Researcher: The target is 8-oxo-dGTP diphosphatase from Novosphingobium: MILPVVAVALLREDGHILMQRRPEGKQHGGLWEFPGGKIDPGEGPIEAALREMDEELGVGLEARALMPVSFAHSDEVHSDERHRVLLLLYMARAWSGDPVAREGQQFAWVAPDALPDLDMPPLDIPLVRDLLRWIGAGATQGK

The starting nanobody, numbered sequentially along its chain, is: QVQLQESGGGLVQPGGSLRLSCAASGTLANVLLMGWYRQAPGKERELVASINNEGTTKYAESVEGRFTISRDNVKNTLYLQMNSLKPEDTAMYYCRDIISGSWGQGTQVTVSS

Predicted structure:
């Protein structure tokens, strides 16, 4: 069974990216990840991203502000049929509201060059690489 | 903004030991992730060890088993104990508040026969 999950990289004007750390006692507690969650039955990925950002952080996103970045999945490495995950990463440069930890998580605005140094779940690692490549391509073109 | 000041570098023979210190001007207990980086001549700066606010540590493969990161939140000091030093450990060592992005100015470690 494939479990679809969405995540959103909120990119602040200074280039910092919002990362969150799972609460103690949850699976992978203490690891840094992009905010997001499971796509509900009957829900599309964009709807889920908007819902999750509001629920977790109190952030209002519009669908047109979301840009797809990359995806990752747990395949044959360390999951069975019940725990196979497909993680879809979007990014946004615009939203309403200031983030507030609404689910007891910690969060921080992290410098892009520090993202690879965070202790993260396995699926988030390749997503960080892809995000940084996307951001870096834009920065070099801003000449 | 947190100011970071490294010390404890120097010249040491292969197999020797050094202990680096990083004094923080702010409250280290509130820093979510601290780390030691190093930069050898002609190379990019690399993370060698990190420690989070719960005491969980992580090490680069090249230093695991030889280096130990620790923090003293009362003294607001981050440490790197470096044992079994090799010539390839020669570098400028920096401490960093990884989350905020703040760097120290660095301390030189030179391992030569």
């Amino acid at each position: 069974m494939i479990l679809p999950v969405v995540a959103v990289a909120l990119l602040r004007e200074d280039g910092h990216i919002l990362m969150q750390r799972r609460p103690e006692g949850k699976q992978h507690g203490g690891l840094w990840e992009f905010p997001g969650g499971k796509i509900d039955p009957g829900e599309g990925p964009i709807e889920a991203a908007l819902r999750e950002m509001d629920e977790e952080l109190g952030v209002g996103l519009e669908a047109r502000a979301l840009m797809p970045v990359s995806f990752a999945h747990s395949d044959e490495v360390h999951s069975d049929e019940r725990h196979r995950v497909l993680l879809l990463l979007y990014m946004a440069r615009a939203w309403s509201g200031d983030p507030v930890a609404r689910e007891g998580q910690q969060f921080a605005w992290v410098a892009p060059d520090a993202l690879p140094d965070l202790d993260m779940p396995p699926l988030d690692i390749p997503l960080v690489r892809d995000l940084l490549r996307w951001i870096g391509a834009g920065a070099t073109q801003g000449k | 903004q947190v100011q970071l000041q490294e010390s404890g570098g120097g010249l040491v023979q292969p197999g020797g030991s050094l202990r680096l210190s990083c004094a923080a001007s702010g409250t280290l207990a509130n820093v979510l992730l601290m780390g030691w980086y190093r930069q050898a001549p002609g190379k990019e700066r690399e993370l060698v060890a990190s420690i989070n606010n719960e005491g969980t540590t992580k090490y680069a493969e090249s230093v695991e088993g030889r280096f130990t990161i620790s923090r003293d939140n009362v003294k607001n000091t981050l440490y790197l104990q470096m044992n079994s030093l090799k010539p390839e450990d020669t570098a400028m060592y920096y401490c960093r508040d990884i989350i905020s992005g703040s760097w120290g100015q660095g301390t030189q470690v030179t391992v030569s026969s």

Modeller: All the structures and outcomes here come from computational predictions of the binding interface, not from measurements.

Researcher: What does Arg96Lys do in the binder's CDR3?

Modeller: It ranks far worse than the starting design, our template. Arg96 forms a salt bridge with the target's Asp113, while the lysine mutant has no reliably predicted binding position. Lysine keeps the charge, so arginine's reach and flat, hydrogen-bonding guanidinium group probably matter too.

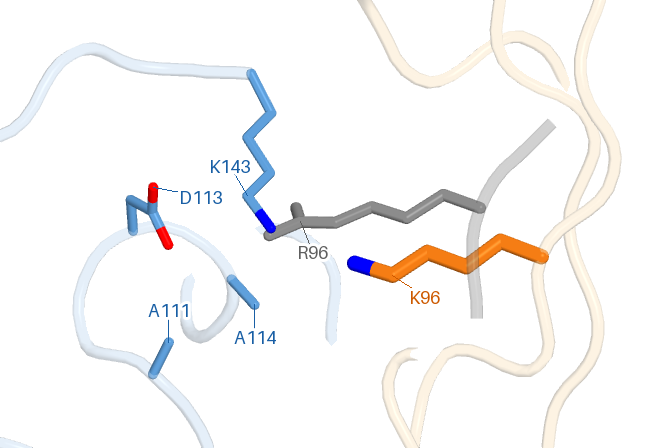
Arg96Lys near the target's Asp113 and Ala114, with the old side chain gray, the new one orange and target residues blue. Throughout, dashed lines are the polar contacts of just the one model drawn; a bond that most other predictions lack is treated as absent in the text.

Researcher: What about Met34Leu in CDR1 with Glu54Phe in CDR2?

Modeller: The pair is predicted to be neutral, so the template stays. Neither residue at 34 contacts the target consistently. Glu54 forms a salt bridge with the target's Arg21 but lies near its like-charged Glu24, whereas phenylalanine rests against both. Losing an attraction and a repulsion together may roughly balance out.

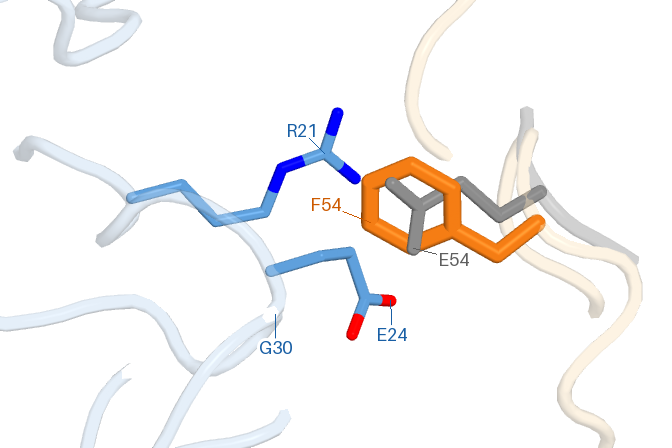
Glu54Phe beside the target's Arg21 and Glu24.

Researcher: And Leu32Phe in CDR1 together with Ile99Phe in CDR3?

Modeller: That mutant ranks worse. Both original side chains lie against the target's Trp32. Phe99 keeps that contact, reaches the target's Ala108, Val110 and Leu118, and makes a backbone hydrogen bond with its Ala111. Phe32, however, leaves the tryptophan and only grazes the target's Gln106, and the binder's Asn53 loses its hydrogen bond to the target's Arg21. The losses may outweigh the gains, though neither replacement can be blamed separately.

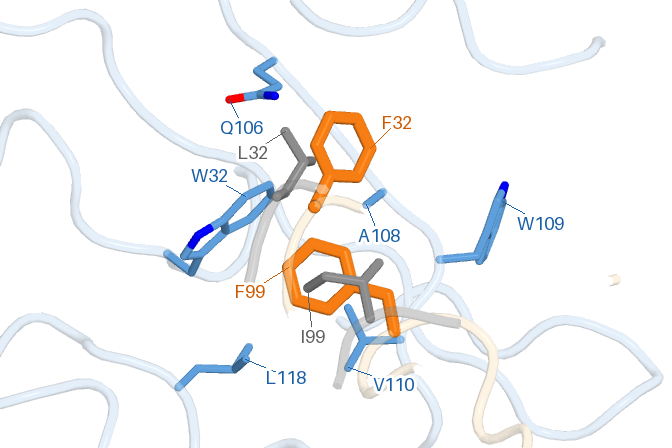
Leu32Phe and Ile99Phe among the target's Trp32, Gln106, Ala108, Val110 and Leu118.

Researcher: How does Asn52Trp in CDR2 fare?

Modeller: The predicted effect is strongly negative. Asn52 just brushes the target's Arg21, and with tryptophan the complex can no longer be modelled with confidence. There may be too little room for so large a ring.

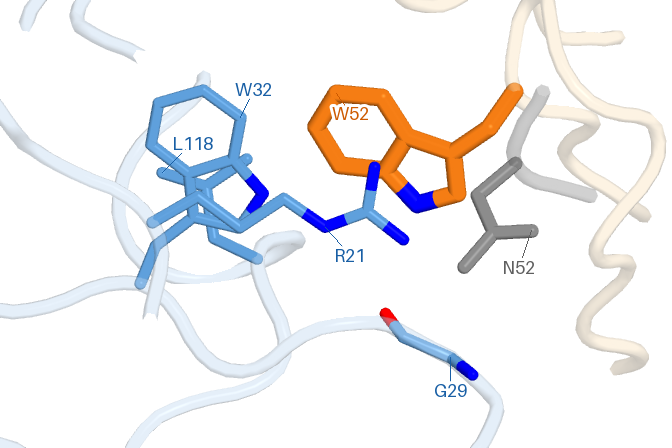
Asn52Trp near the target's Arg21 and Trp32.

Researcher: What happens with Leu33Arg in CDR1?

Modeller: It is predicted to weaken binding greatly. Leu33 makes only light contact with the target's Asp117 and Leu118, and the mutant finds no dependable placement. Although an aspartate is nearby, a long, charged side chain may fit poorly where leucine sits.

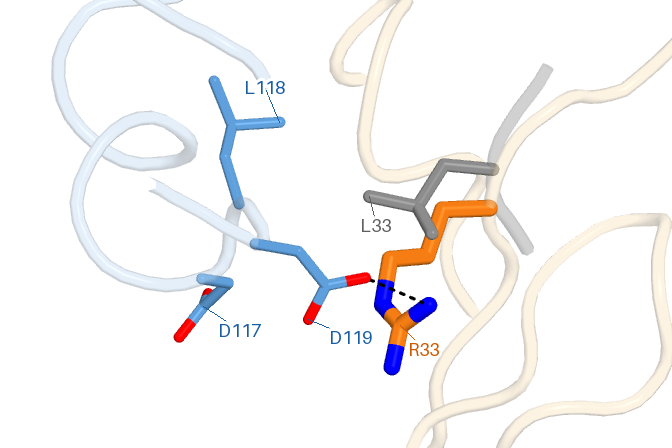
Leu33Arg beside the target's Asp117, Leu118 and Asp119.

Researcher: What does Arg96His give?

Modeller: A far worse ranking. The template's salt bridge to the target's Asp113 gives way to an uncertain binding arrangement. Histidine is shorter than arginine and mostly uncharged at neutral pH, which probably makes it a poor partner for that carboxylate.

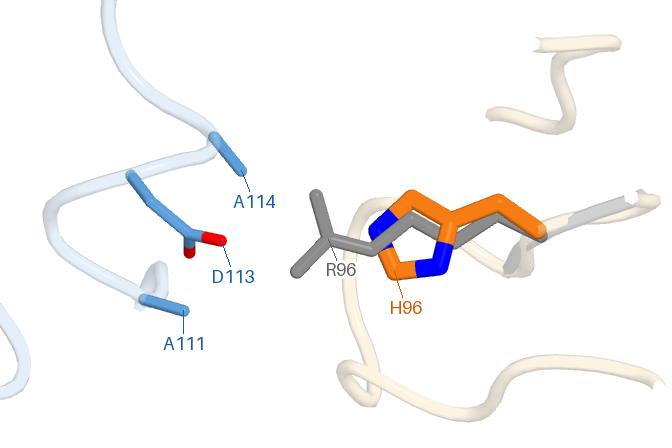
Arg96His, laid onto the earlier design's pose, near the target's Asp113 and Ala114.

Researcher: How about Asn53Ser in CDR2?

Modeller: The ranking hardly moves, and the template stands. Asn53 hydrogen-bonds to the target's Arg21, while the shorter serine holds no lasting contact. That bond appears to contribute little.

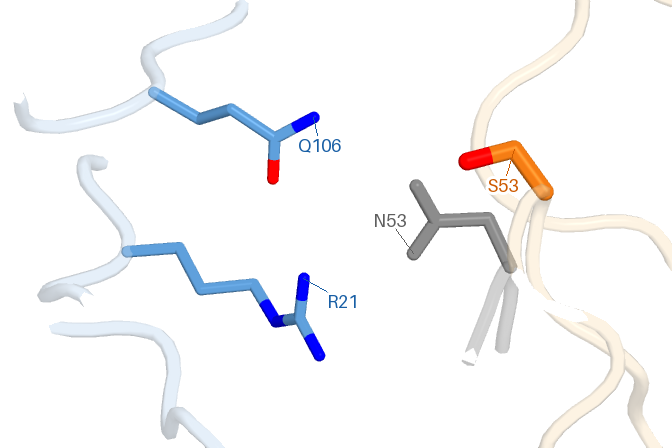
Asn53Ser near the target's Arg21 and Gln106.

Researcher: And Leu32Pro?

Modeller: It is predicted to be neutral and is not kept. Proline sits against the target's Trp32, as leucine does, suggesting that a compact nonpolar side chain is enough here.

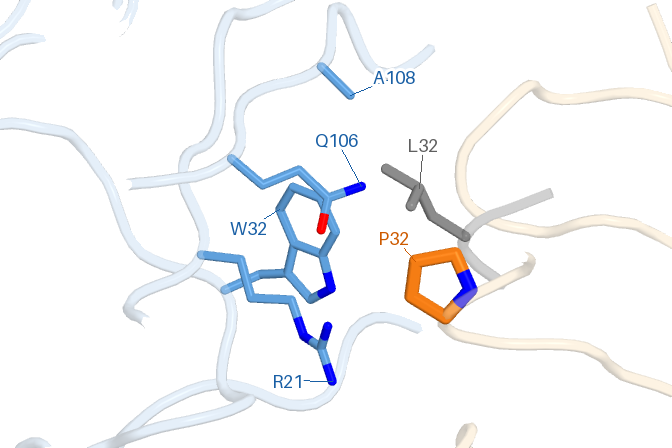
Leu32Pro with the target's Trp32, Arg21 and Gln106.

Researcher: What comes of Asn52Ser with Ser100Val in CDR3?

Modeller: They rank about level with the template, which is unchanged. Position 52 trades a glancing contact with the target's Arg21 for one with its Glu24. Ser100 only skims the target's His16, whereas Val100 hydrogen-bonds to it through the backbone, with no evident net benefit.

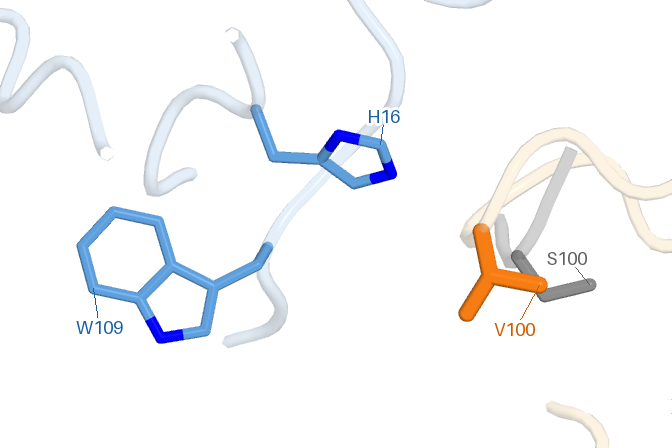
Ser100Val beside the target's His16 and Trp109.

Researcher: What about Asn53Asp with Ser100Pro?

Modeller: Their predicted effect is positive, and this mutant becomes the template. Asp53 turns the hydrogen bond with the target's Arg21 into a salt bridge, while the binder's Glu54 loses its own bridge to that arginine. Pro100 gains a backbone hydrogen bond to the target's His16, as valine does. Better charge pairing or a stiffer CDR3 could be responsible, but the two replacements cannot be separated.

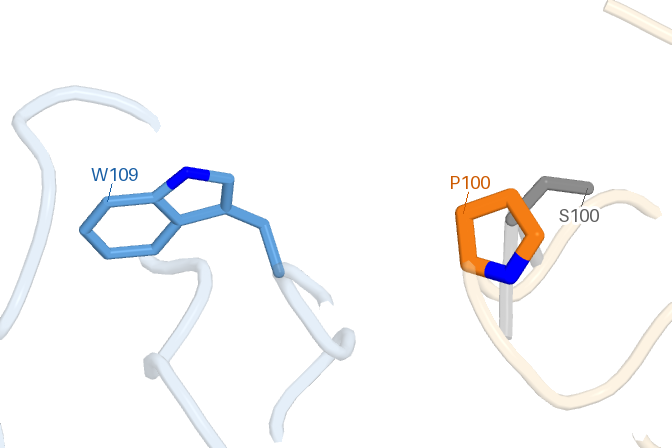
Ser100Pro near the target's Trp109.

Researcher: How does Ile98His in CDR3 compare?

Modeller: It is predicted to be highly deleterious. Ile98 lightly touches the target's Val110 and Ala114, and histidine leaves the binder's position unresolved. A polar ring may suit this nonpolar patch badly, or it may disturb the loop.

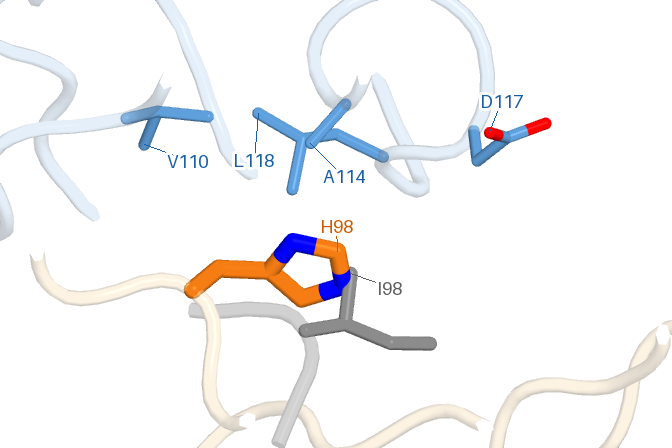
Ile98His near the target's Val110, Ala114 and Leu118.

Researcher: And Arg96Gln?

Modeller: This ranks far below the template, with no trustworthy model of the complex. Glutamine can donate hydrogen bonds but cannot reproduce the salt bridge to the target's Asp113. Alongside lysine and histidine, it suggests that the site needs both arginine's charge and its shape.

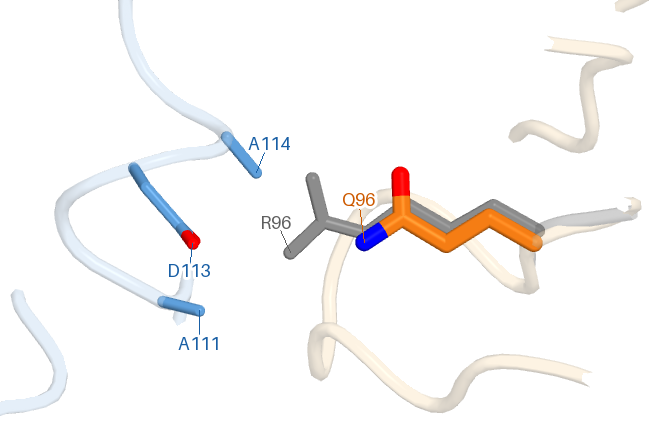
Arg96Gln beside the target's Asp113 and Ala114.

Researcher: What is the outcome for Leu33Ile with Ile99Phe?

Modeller: Together they are predicted to weaken binding sharply. In the template, Leu33 grazes the target's Asp117 and Leu118, and Ile99 nestles against its Trp32, Val110 and Leu118. The mutant has no convincing bound arrangement. The earlier Phe99 mutant retains one, which casts some suspicion on isoleucine's different branching at 33, but does not isolate it.

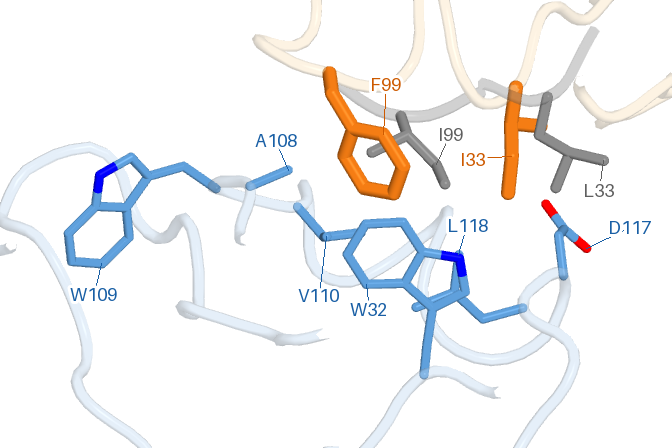
Leu33Ile and Ile99Phe among the target's Trp32, Val110, Asp117 and Leu118.

Researcher: What does Val31Ile do in CDR1?

Modeller: It ranks better and is carried forward in the template. Neither side chain stays in touch with the target, so the contacts do not explain the gain. The extra carbon might help support the loop.

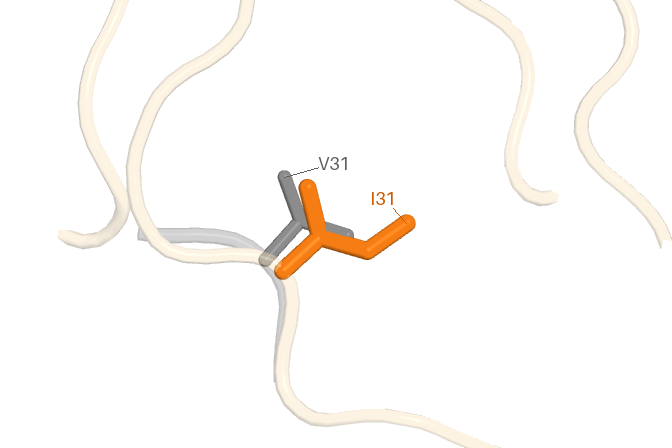
Val31Ile, with no target residue close enough to be drawn.

Researcher: How does Pro100Arg fare?

Modeller: The predicted effect is markedly negative. In this template, Pro100 shares a backbone hydrogen bond with the target's Ala111, whereas the backbone of Arg100 bonds to its His16. The binder's Arg96 also loses contact with the target's Ala114, and Ile99 with the target's Leu118. A long, charged side chain may unsettle CDR3.

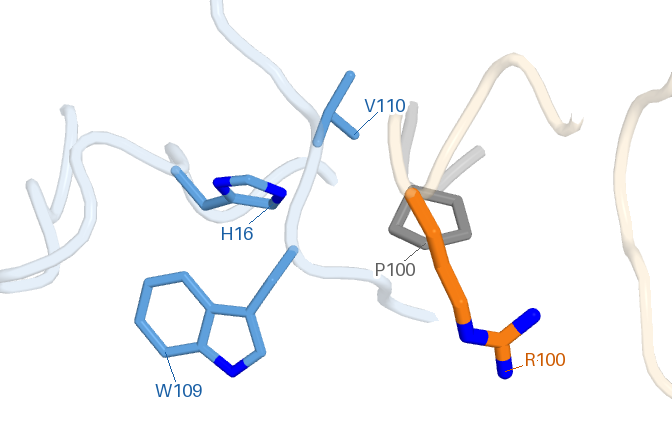
Pro100Arg near the target's His16, Trp109 and Val110.

Researcher: And Met34Leu on its own?

Modeller: It is predicted to be beneficial and joins the template. Neither residue at 34 has a steady target contact, so the effect is probably indirect. The backbone hydrogen bond to the target's Ala111 passes from the binder's Pro100 to Ile99. Arg96 and Ile99 lose the same contacts as with Pro100Arg, so those losses alone are unlikely to explain that mutant's fall. The earlier neutral result with Leu34 may reflect the accompanying Glu54Phe or the different template.

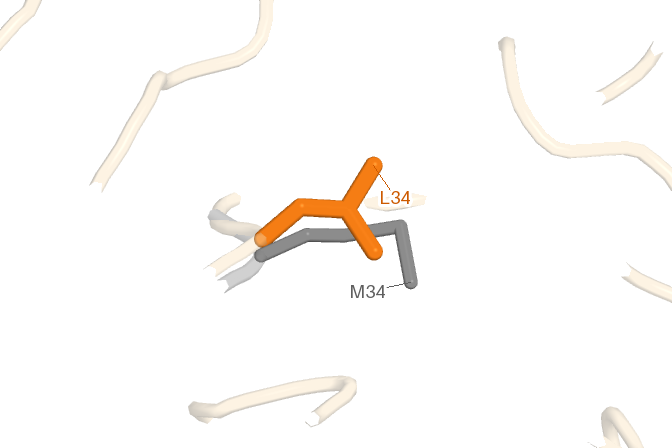
Met34Leu, with no target residue near enough to show.

Researcher: What about Asn52His with Pro100Tyr?

Modeller: That mutant ranks much worse. Asn52 has no stable target contact here, while His52 presses against and hydrogen-bonds to the target's Arg21 and Trp32. The binder's Asp53 gains a hydrogen bond to the target's Gln106, Glu54 regains its bridge to Arg21, and the binder's Lys58 meets the target's Asp119. But the binder's Leu32 leaves the tryptophan, Asp53 loses its salt bridge, and Tyr100 merely brushes the target's His16, without proline's backbone bond. The new contacts seem to displace more useful ones, though either replacement could be at fault.

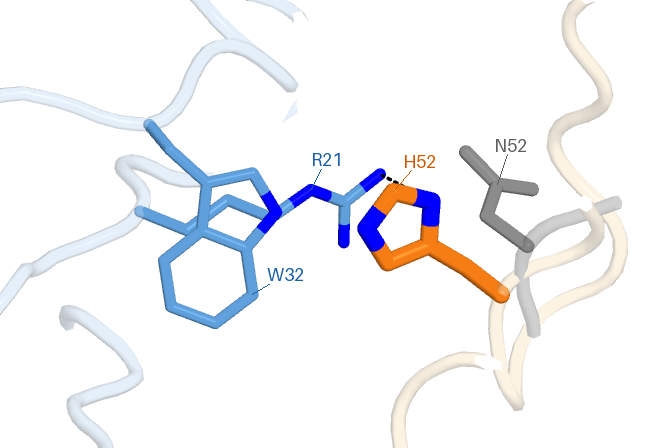
Asn52His beside the target's Arg21 and Trp32.

Researcher: And Ile99Val with Gly101Asp in CDR3?

Modeller: They are predicted to be strongly deleterious. Val99 still meets the target's Trp32 and picks up its Ala108, but lacks isoleucine's contact with Val110 and backbone bond to Ala111. Asp101 leans on that alanine, which glycine scarcely reaches. The binder's Tyr37 also stops resting against the target's Asp117, and Pro100 loses its bond to the target's His16. Shortening one side chain while replacing a flexible glycine may shift the loop.

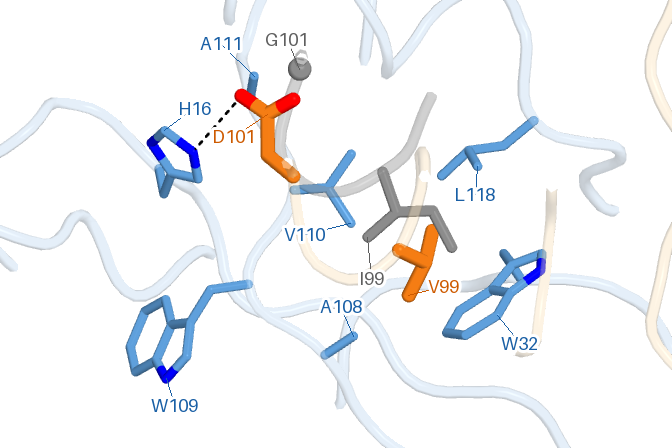
Ile99Val and Gly101Asp among the target's Trp32, Ala108, Val110 and Ala111.

Researcher: Which design is best overall?

Modeller: The template carrying Val31Ile, Met34Leu, Asn53Asp and Ser100Pro ranks far better than the start and has a confidently predicted interface. Its sequence is: QVQLQESGGGLVQPGGSLRLSCAASGTLANILLLGWYRQAPGKERELVASINDEGTTKYAESVEGRFTISRDNVKNTLYLQMNSLKPEDTAMYYCRDIIPGSWGQGTQVTVSS

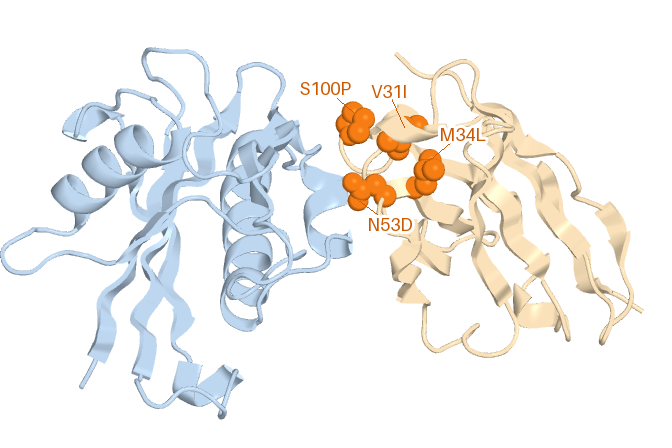
The whole final complex, with the target pale blue, the binder pale orange and the side chains that differ from the start as orange spheres.

Researcher: What does this target want from a binder?

Modeller: The predictions favor arginine at binder position 96, paired with the target's Asp113, and compact nonpolar side chains at 32 and 99 against its Trp32. Ile99 also covers the target's Val110 and bonds through the backbone to its Ala111. The framework's Tyr37 and Leu47 rest on the target's Asp117, with the tyrosine adding a hydrogen bond, though neither is varied here.

They also favor Asp53, facing the target's Arg21, in combination with Pro100, whose backbone bonds to the target's His16. Ile31 and Leu34 help without steady target contact.

The predictions argue against replacing Arg96, even with lysine, and against disturbing Leu33 or Ile98, however light their contacts look. Mutants with bulky residues at 52 or 100 rank poorly, as do the combinations that replace Ile99. Extra contacts are not favored when they come at the cost of the existing fit around the target's Trp32 and Arg21.